User: The target is a DUF6908 domain-containing protein from Chloroflexota.

Target sequence: MDNVWKIIQFCGGLDALKVCYIRLENPGYMPLVIEHIGSGPRDLPMISVAHYYKQNGDPMRDPEMTFEVNDQSGARVPYFLPVMYQQDGVSLYQEAVYRDGDKIMVRPRLVKDLGSFARMWDRNIGEQGFVEIARTRFSEIHAASQAQNALPLP

Starting minibinder: DKEFDELLREGIKEGDFPVDPDDDESAILLFNSDGVLAAFVFYDEENNKLEYLDNSDFELLEFDTFEEVLEEQRKRYGDDVKVSAVAN

In silico complex, binder last:
Amino acid sequence: MDNVWKIIQFCGGLDALKVCYIRLENPGYMPLVIEHIGSGPRDLPMISVAHYYKQNGDPMRDPEMTFEVNDQSGARVPYFLPVMYQQDGVSLYQEAVYRDGDKIMVRPRLVKDLGSFARMWDRNIGEQGFVEIARTRFSEIHAASQAQNALPLP
Amino acid sequence: DKEFDELLREGIKEGDFPVDPDDDESAILLFNSDGVLAAFVFYDEENNKLEYLDNSDFELLEFDTFEEVLEEQRKRYGDDVKVSAVAN
Repeated sequence: MDNVWKIIQFCGGLDALKVCYIRLENPGYMPLVIEHIGSGPRDLPMISVAHYYKQNGDPMRDPEMTFEVNDQSGARVPYFLPVMYQQDGVSLYQEAVYRDGDKIMVRPRLVKDLGSFARMWDRNIGEQGFVEIARTRFSEIHAASQAQNALPLP
Repeated sequence: DKEFDELLREGIKEGDFPVDPDDDESAILLFNSDGVLAAFVFYDEENNKLEYLDNSDFELLEFDTFEEVLEEQRKRYGDDVKVSAVAN
């Protein structure tokens, strides 16, 4: 999820998502929302990536995916484990990874299918201009943060 | 495939990820030395290919042998590879 990861980094990374969320609007496309939603099945950070539309004023997910994210490897791009997929308009809810008592259960075929969808969706997010919108919107936040970090040495 | 099945059996003994009985797929899990789940490996019985799913960008690659899979994992994520599995 290279483009989703770029959007998260422009906002200030996973730590910034613990106290806020990302909502990006581009006319002609559904809003893109990215949130930190706590810990996943393996106790790693979990994020939600979603598009929403309104039906009679109600927000409808079309779709939402959740991922458990591991960025501790020093890899250029973190690992994204697809956990859940939801699409409210067709009442679809799928869990690729879930807890059953003390066990963490996996649906390997669903992981593969959701991975294929996620790769296509990340490309569409980039082509629809959401990465550039995020870069522009949050560029001033990065500049202010760097100025604060440039304190005089003792 | 006999090699893939043997790897599944060994990985199940080491892994904490039981498969949902309603899922008809088995997978090998590849971890790096830091315990990061870097990839899933599937077996395509129709084409007799191993499929490598990268968990960073979800690229799906095909290989003939598990040694080729391990070389791709080492190229992407370093030389230390831990193998586990989920199986039905």

How does this design sit on the target?

Model: It presents a sheet and its surrounding loops. On one side, binder residues from Phe17 to Glu25 follow the target from Lys103 to Arg109. In the middle, binder Ala38, Phe40 and Phe42 face target Tyr79, Leu81, Pro108, Val111 and Lys112. On the other side, binder Phe58 nestles among target Met1, Phe67, Phe80, Pro82, Gly115 and Ala118. All structures and outcomes here are computed predictions, and none is confirmed by experiment.

User: What does Glu51Ile do in the binder's third strand?

Model: It is predicted to diminish binding sharply. Binder Glu51 forms a salt bridge with target Lys112, which isoleucine cannot do, and the edited binder has no reliable placement. The missing charge is a plausible cause. The starting design remains the parent, the best design so far and the one that receives further edits.

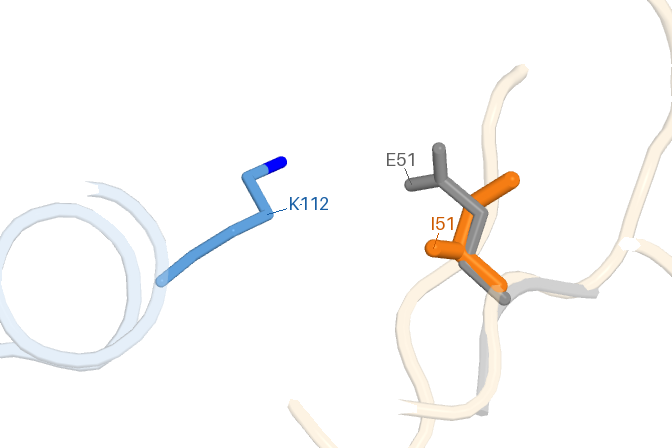
Glu51Ile is shown beside target Lys112, with the old side chain gray, the new one orange and target residues blue. These views use one predicted model apiece and draw its polar contacts as dashes; the text counts only contacts that most of the models share.

User: What about Val36Ser together with Asn55Phe?

Model: This design far outperforms the parent in silico. Binder Asn55 makes a backbone hydrogen bond with target Phe80; Phe55 keeps it and also lays its ring against target Tyr79, Leu81, Pro82 and Val111. Binder Ser36 still meets target Tyr79 but gives up valine's contact with Asn70. Covering a hydrophobic patch probably helps, although neither loop edit is tested alone. Both are carried forward.

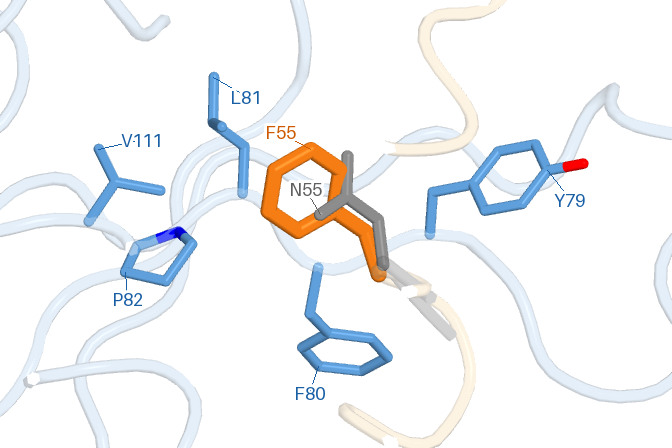
Asn55Phe is shown with target Tyr79, Phe80, Leu81, Pro82 and Val111.

User: How does Tyr77His fare in the second helix?

Model: Predicted binding is essentially unchanged. Binder Tyr77 rests against target Ala75 and Tyr79. The smaller histidine loses Ala75 but stays against Tyr79 and hydrogen-bonds to it, while binder Ser56 loses its backbone bond to target Met1. The gains and losses may cancel, and the parent keeps tyrosine.

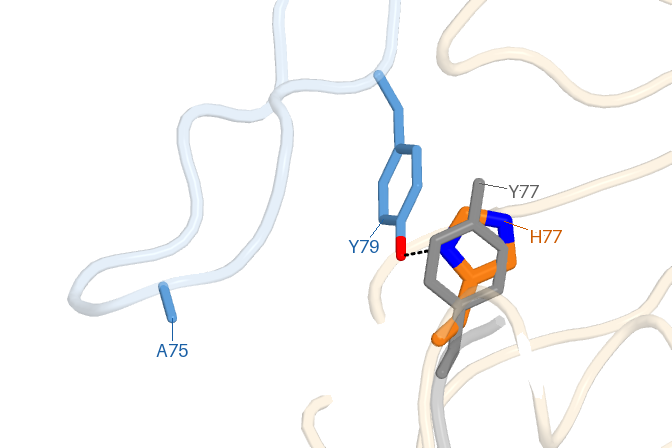
Tyr77His appears beside target Ala75 and Tyr79.

User: And Asp20Ile with Glu59Arg?

Model: Predicted binding is greatly reduced, and the binder's position becomes uncertain. Binder Asp20, in a loop, hydrogen-bonds to target Tyr98 and forms a salt bridge with Arg107; an isoleucine side chain offers neither. Binder Glu59, in the fourth strand, lies against target Arg119, where another arginine could be repelled. Either edit could be responsible, and neither is kept.

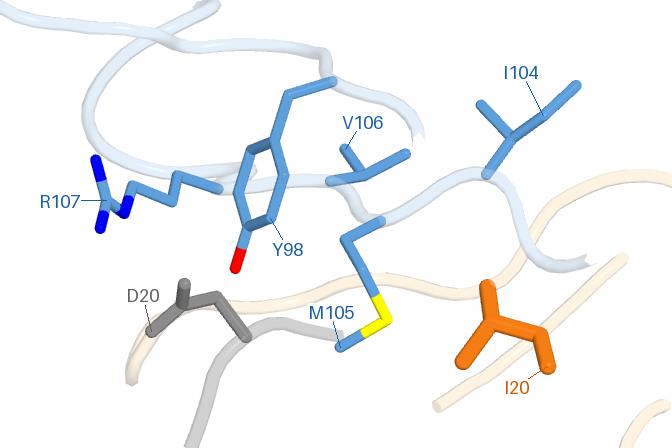
Asp20Ile is laid onto the parent's pose near target Tyr98, Val106 and Arg107.

User: What happens with Pro21Ser and Asp23Ala?

Model: The design is about level with the parent in silico. Binder position 21 only grazes target Met105 either way. Ala23 loses aspartate's hydrogen bond to the backbone of target Arg109, but binder Asp22 gains a salt bridge with target Arg107. The loop seems to compensate by rearranging. The parent stays.

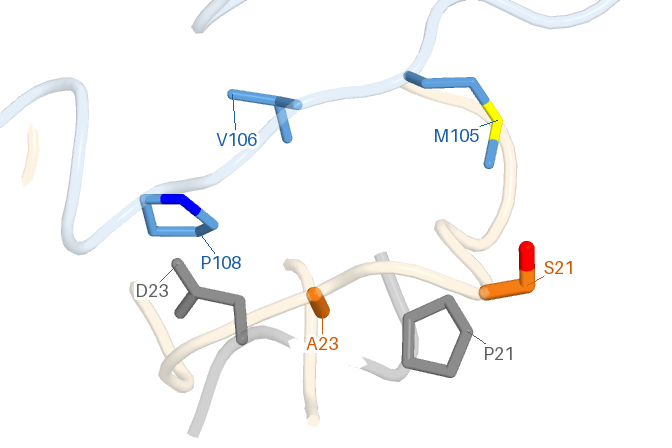
Asp23Ala and Pro21Ser appear near target Met105, Val106 and Pro108, with the old binder laid onto the new pose.

User: How about Leu37Tyr plus Leu53Lys?

Model: The pair underperforms badly in silico, with no dependable docking. In the parent, loop residue Leu37 touches target Leu81, and strand residue Leu53 touches target Val111. These nonpolar contacts may suit neither a bulkier ring nor a charge, but the effects cannot be separated. Both leucines stay.

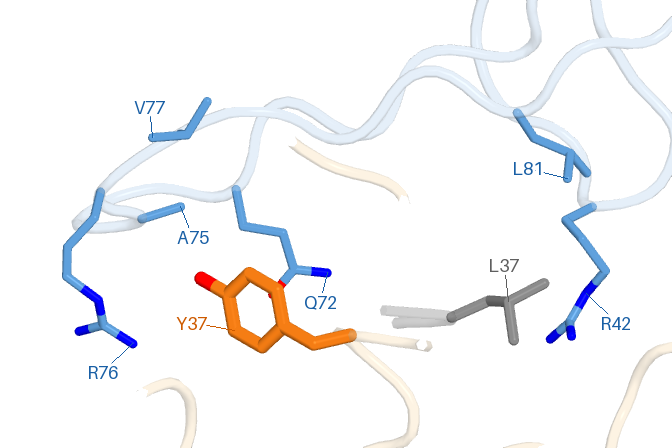
Leu37Tyr is shown with target residues including Arg42, Val77 and Leu81.

User: What does Leu53Ala do alone?

Model: It is predicted to weaken binding severely, and no clear binding arrangement emerges. Alanine is probably too short to reach target Val111 as leucine does, and it may also support the binder's sheet less well. This edit shows that Leu53 matters to the prediction by itself, so it is retained.

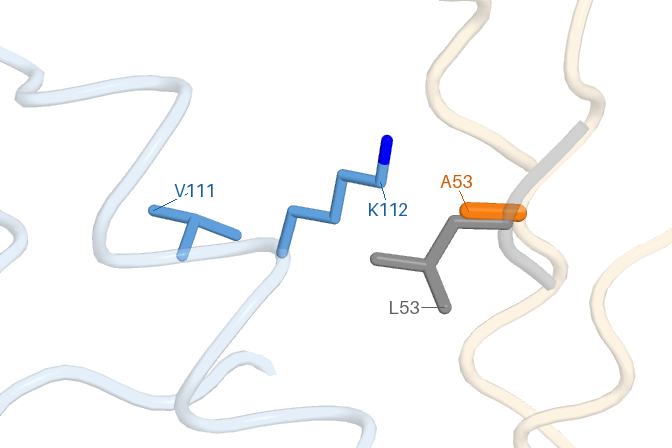
Leu53Ala appears beside target Val111 and Lys112.

User: And Asp34Gln with Phe42Lys?

Model: Predicted binding falls steeply, leaving no trustworthy complex. Binder Asp34 only skims target Gln72 and Ser73, whereas Phe42, in the second strand, presses against target Pro108 and Lys112. Lysine there would remove an aromatic surface and bring like charges together. That is a plausible explanation, though the pair does not isolate it. Both edits are dropped.

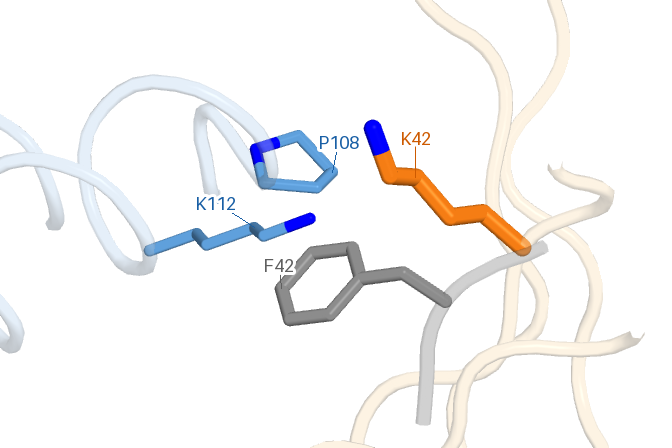
Phe42Lys is shown with target Pro108 and Lys112.

User: What comes of Asp23Ile and Glu59His?

Model: This design falls far below the parent in silico and cannot be placed with confidence. Binder Asp23 lies along target Arg107 to Arg109, and Glu59 against Arg119, so both edits remove acids near arginines. Yet the design containing Asp23Ala holds level, which points more toward isoleucine's branched bulk or the change at position 59. Neither edit is adopted.

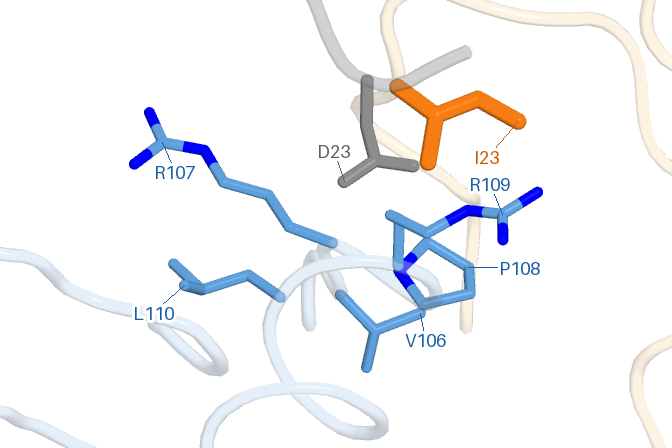
Asp23Ile appears along target Val106 to Leu110.

User: How does Asp34Leu do?

Model: It is predicted to boost binding. Where aspartate hardly reaches the target, this loop leucine settles against target Ser73. Binder Ser36 now touches Ser73 too, and binder Asn32 hydrogen-bonds to its backbone. Removing a charge that prefers water may let the loops draw closer. This design becomes the parent.

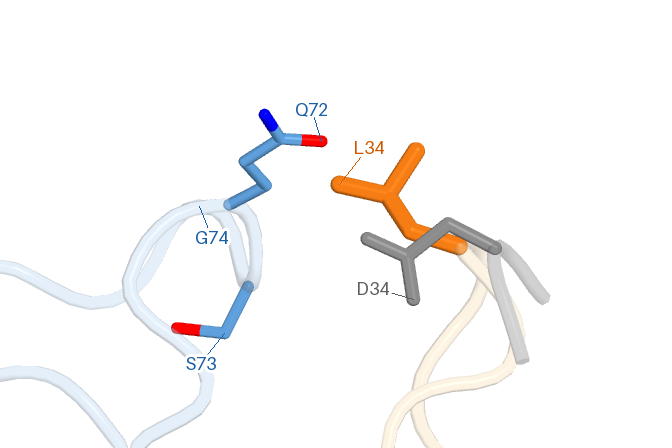
Asp34Leu is shown with target Gln72, Ser73 and Gly74.

User: What about Asp16Glu?

Model: Predicted binding stays about the same. Binder Asp16 forms a salt bridge with target Lys103, while the longer glutamate finds no lasting partner. That bridge appears dispensable, perhaps because water competes for charges on a loop. The edit is not carried forward.

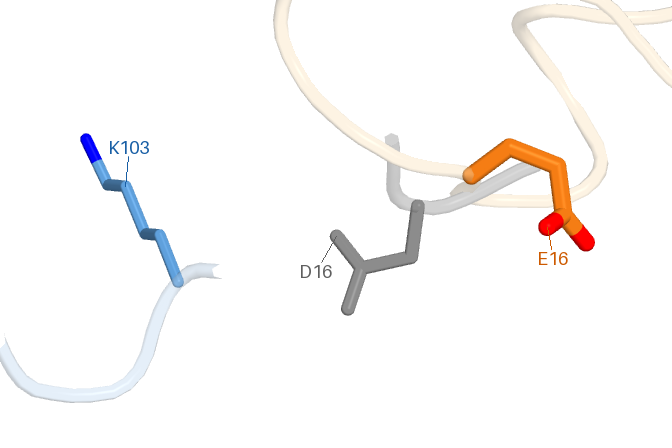
Asp16Glu appears near target Lys103.

User: And Asp16Glu combined with Asn32Asp?

Model: The combination roughly matches the parent in silico. The bridge to target Lys103 is lost again. Binder Asp32 preserves asparagine's hydrogen bond to target Tyr79 and bonds to the backbone of Gly74 in place of Ser73. These similarly shaped side chains seem to do similar work, and the parent is unchanged.

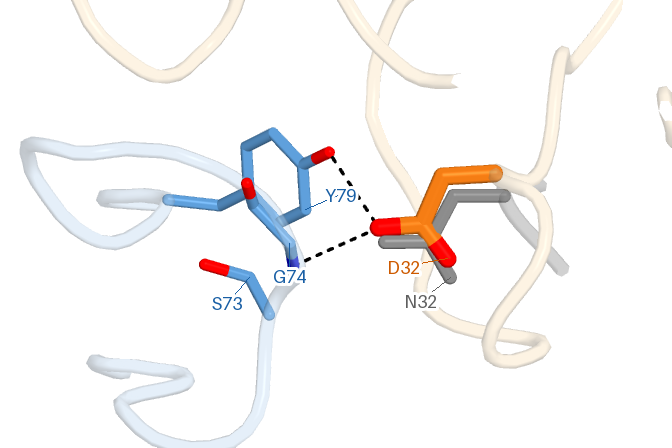
Asn32Asp is shown with target Ser73, Gly74 and Tyr79.

User: What do Asp57Tyr and Phe58Met do?

Model: Together they are predicted to diminish binding greatly. Binder Tyr57 keeps the backbone hydrogen bond to target Arg119 and adds contact with Val77. Met58 occupies phenylalanine's pocket but no longer reaches target Ala118. A flexible chain may fill this aromatic pocket less well than a ring, though the contacts change little and Tyr57 could share the blame. Both are discarded.

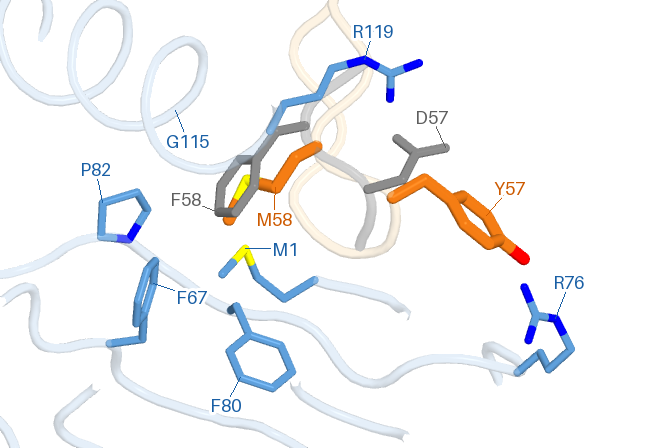
Phe58Met and Asp57Tyr appear with target residues including Phe67, Phe80, Pro82 and Arg119.

User: How does Pro21Val fare?

Model: Predicted binding is improved. Binder Pro21 merely brushes target Met105, whereas valine sits against Val106 and Pro108. The loop rearranges: binder Phe17 gains target Leu81 and Val19 gains Ile104, while Pro18 lets go of Lys103, Met105 and Val106. Since the earlier design containing Ser21 shows no gain, valine's nonpolar branches may matter beyond simply removing proline. This is the new parent.

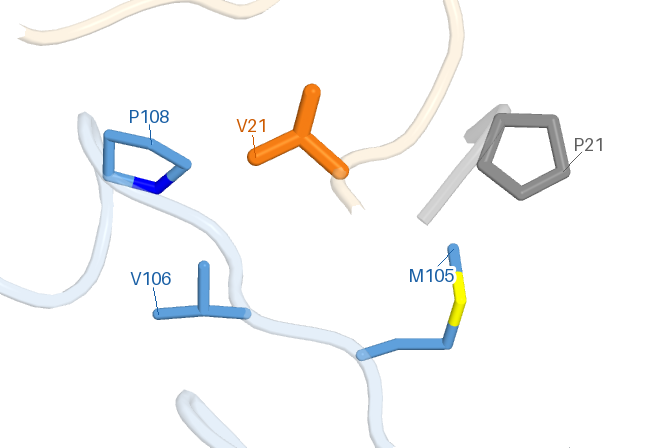
Pro21Val appears near target Met105, Val106 and Pro108, with the old binder laid onto the new pose.

User: What about Asp24Glu in the same loop?

Model: It underperforms the parent in silico. The backbone of binder Asp24 hydrogen-bonds to target Arg109, but Glu24 holds no consistent contact, and binder Glu25 loses target Arg107. With the charge conserved, the extra length probably alters the loop's shape. Asp24 stays.

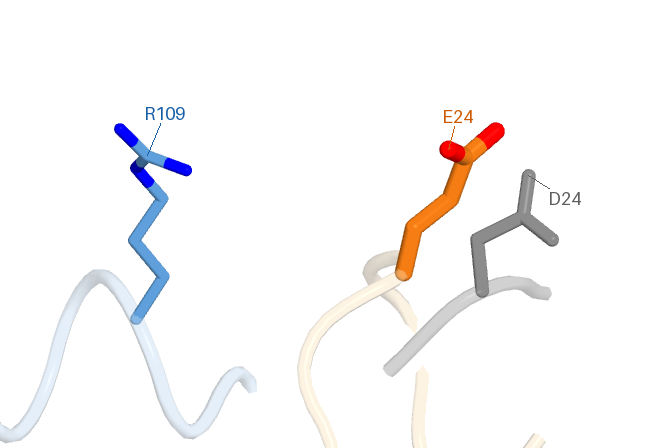
Asp24Glu is shown beside target Arg109.

User: And Glu51Ala?

Model: Predicted binding is much reduced. The salt bridge to target Lys112 disappears and the binder shifts, with its Phe17 leaving target Arg42 and Leu81. Small alanine and bulky isoleucine both fare poorly here, which suggests that the charge is what counts. Glu51 is kept.

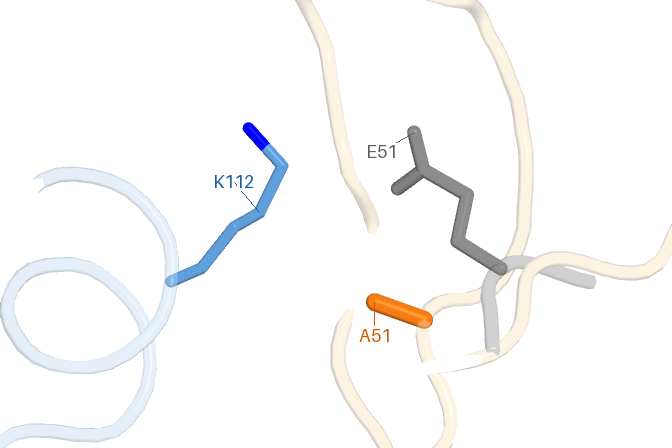
Glu51Ala appears beside target Lys112.

User: What does Glu25Tyr do?

Model: It is predicted to diminish binding. Binder Glu25 lies along target Arg107, Pro108 and Arg109, making a salt bridge with Arg109 and a hydrogen bond to its backbone. Tyrosine still touches Pro108 and Arg109 but loses those polar links. An acid seems better suited to this basic stretch, and the parent stands.

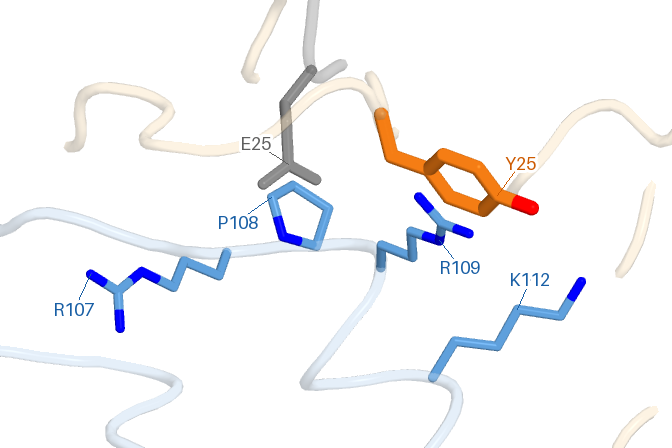
Glu25Tyr is shown with target Arg107, Pro108, Arg109 and Lys112.

User: How about Ala38Val in the second strand?

Model: The design underperforms by a wide margin in silico. Both side chains touch target Tyr79, so that contact alone does not explain it. Elsewhere, binder Phe17 loses target Arg42 and Leu81 as its loop rearranges. Valine may be too bulky for a close fit, and Ala38 remains.

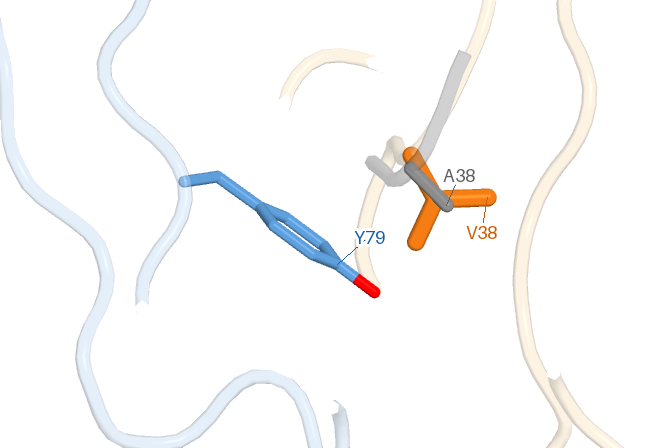
Ala38Val appears beside target Tyr79.

User: Which design is best overall?

Model: The one carrying Pro21Val, Asp34Leu, Val36Ser and Asn55Phe, which far outperforms the start in silico and has a confidently predicted interface.

Its sequence is: DKEFDELLREGIKEGDFPVDVDDDESAILLFNSLGSLAAFVFYDEENNKLEYLDFSDFELLEFDTFEEVLEEQRKRYGDDVKVSAVAN

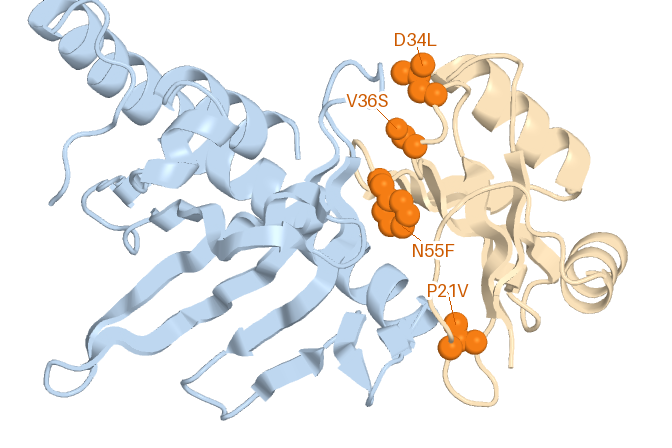
The final complex shows the target in pale blue and the binder in pale orange, with Val21, Leu34, Ser36 and Phe55 of the binder as orange spheres.

User: What does this target want from a binder?

Model: The predictions favor a hydrophobic center: binder Leu53 on target Val111, Phe55 over Tyr79, Leu81 and Pro82, Phe42 against Pro108, and Phe58 in the pocket lined by Phe67 and Phe80. Only the leucine is tested alone; the evidence for the rings comes from paired edits. Binder position 38 does better small, while the flanking loops benefit from nonpolar Val21 and Leu34.

Around that center, the predictions favor acids facing the target's basic residues, especially binder Glu51 at Lys112 and Glu25 at Arg109, with the shorter aspartate at position 24. Binder positions 16, 32 and 77 tolerate the similar residues tried. The predictions argue against removing those key acids, shortening Leu53 or enlarging Ala38 and, less certainly, against putting lysine into the hydrophobic center.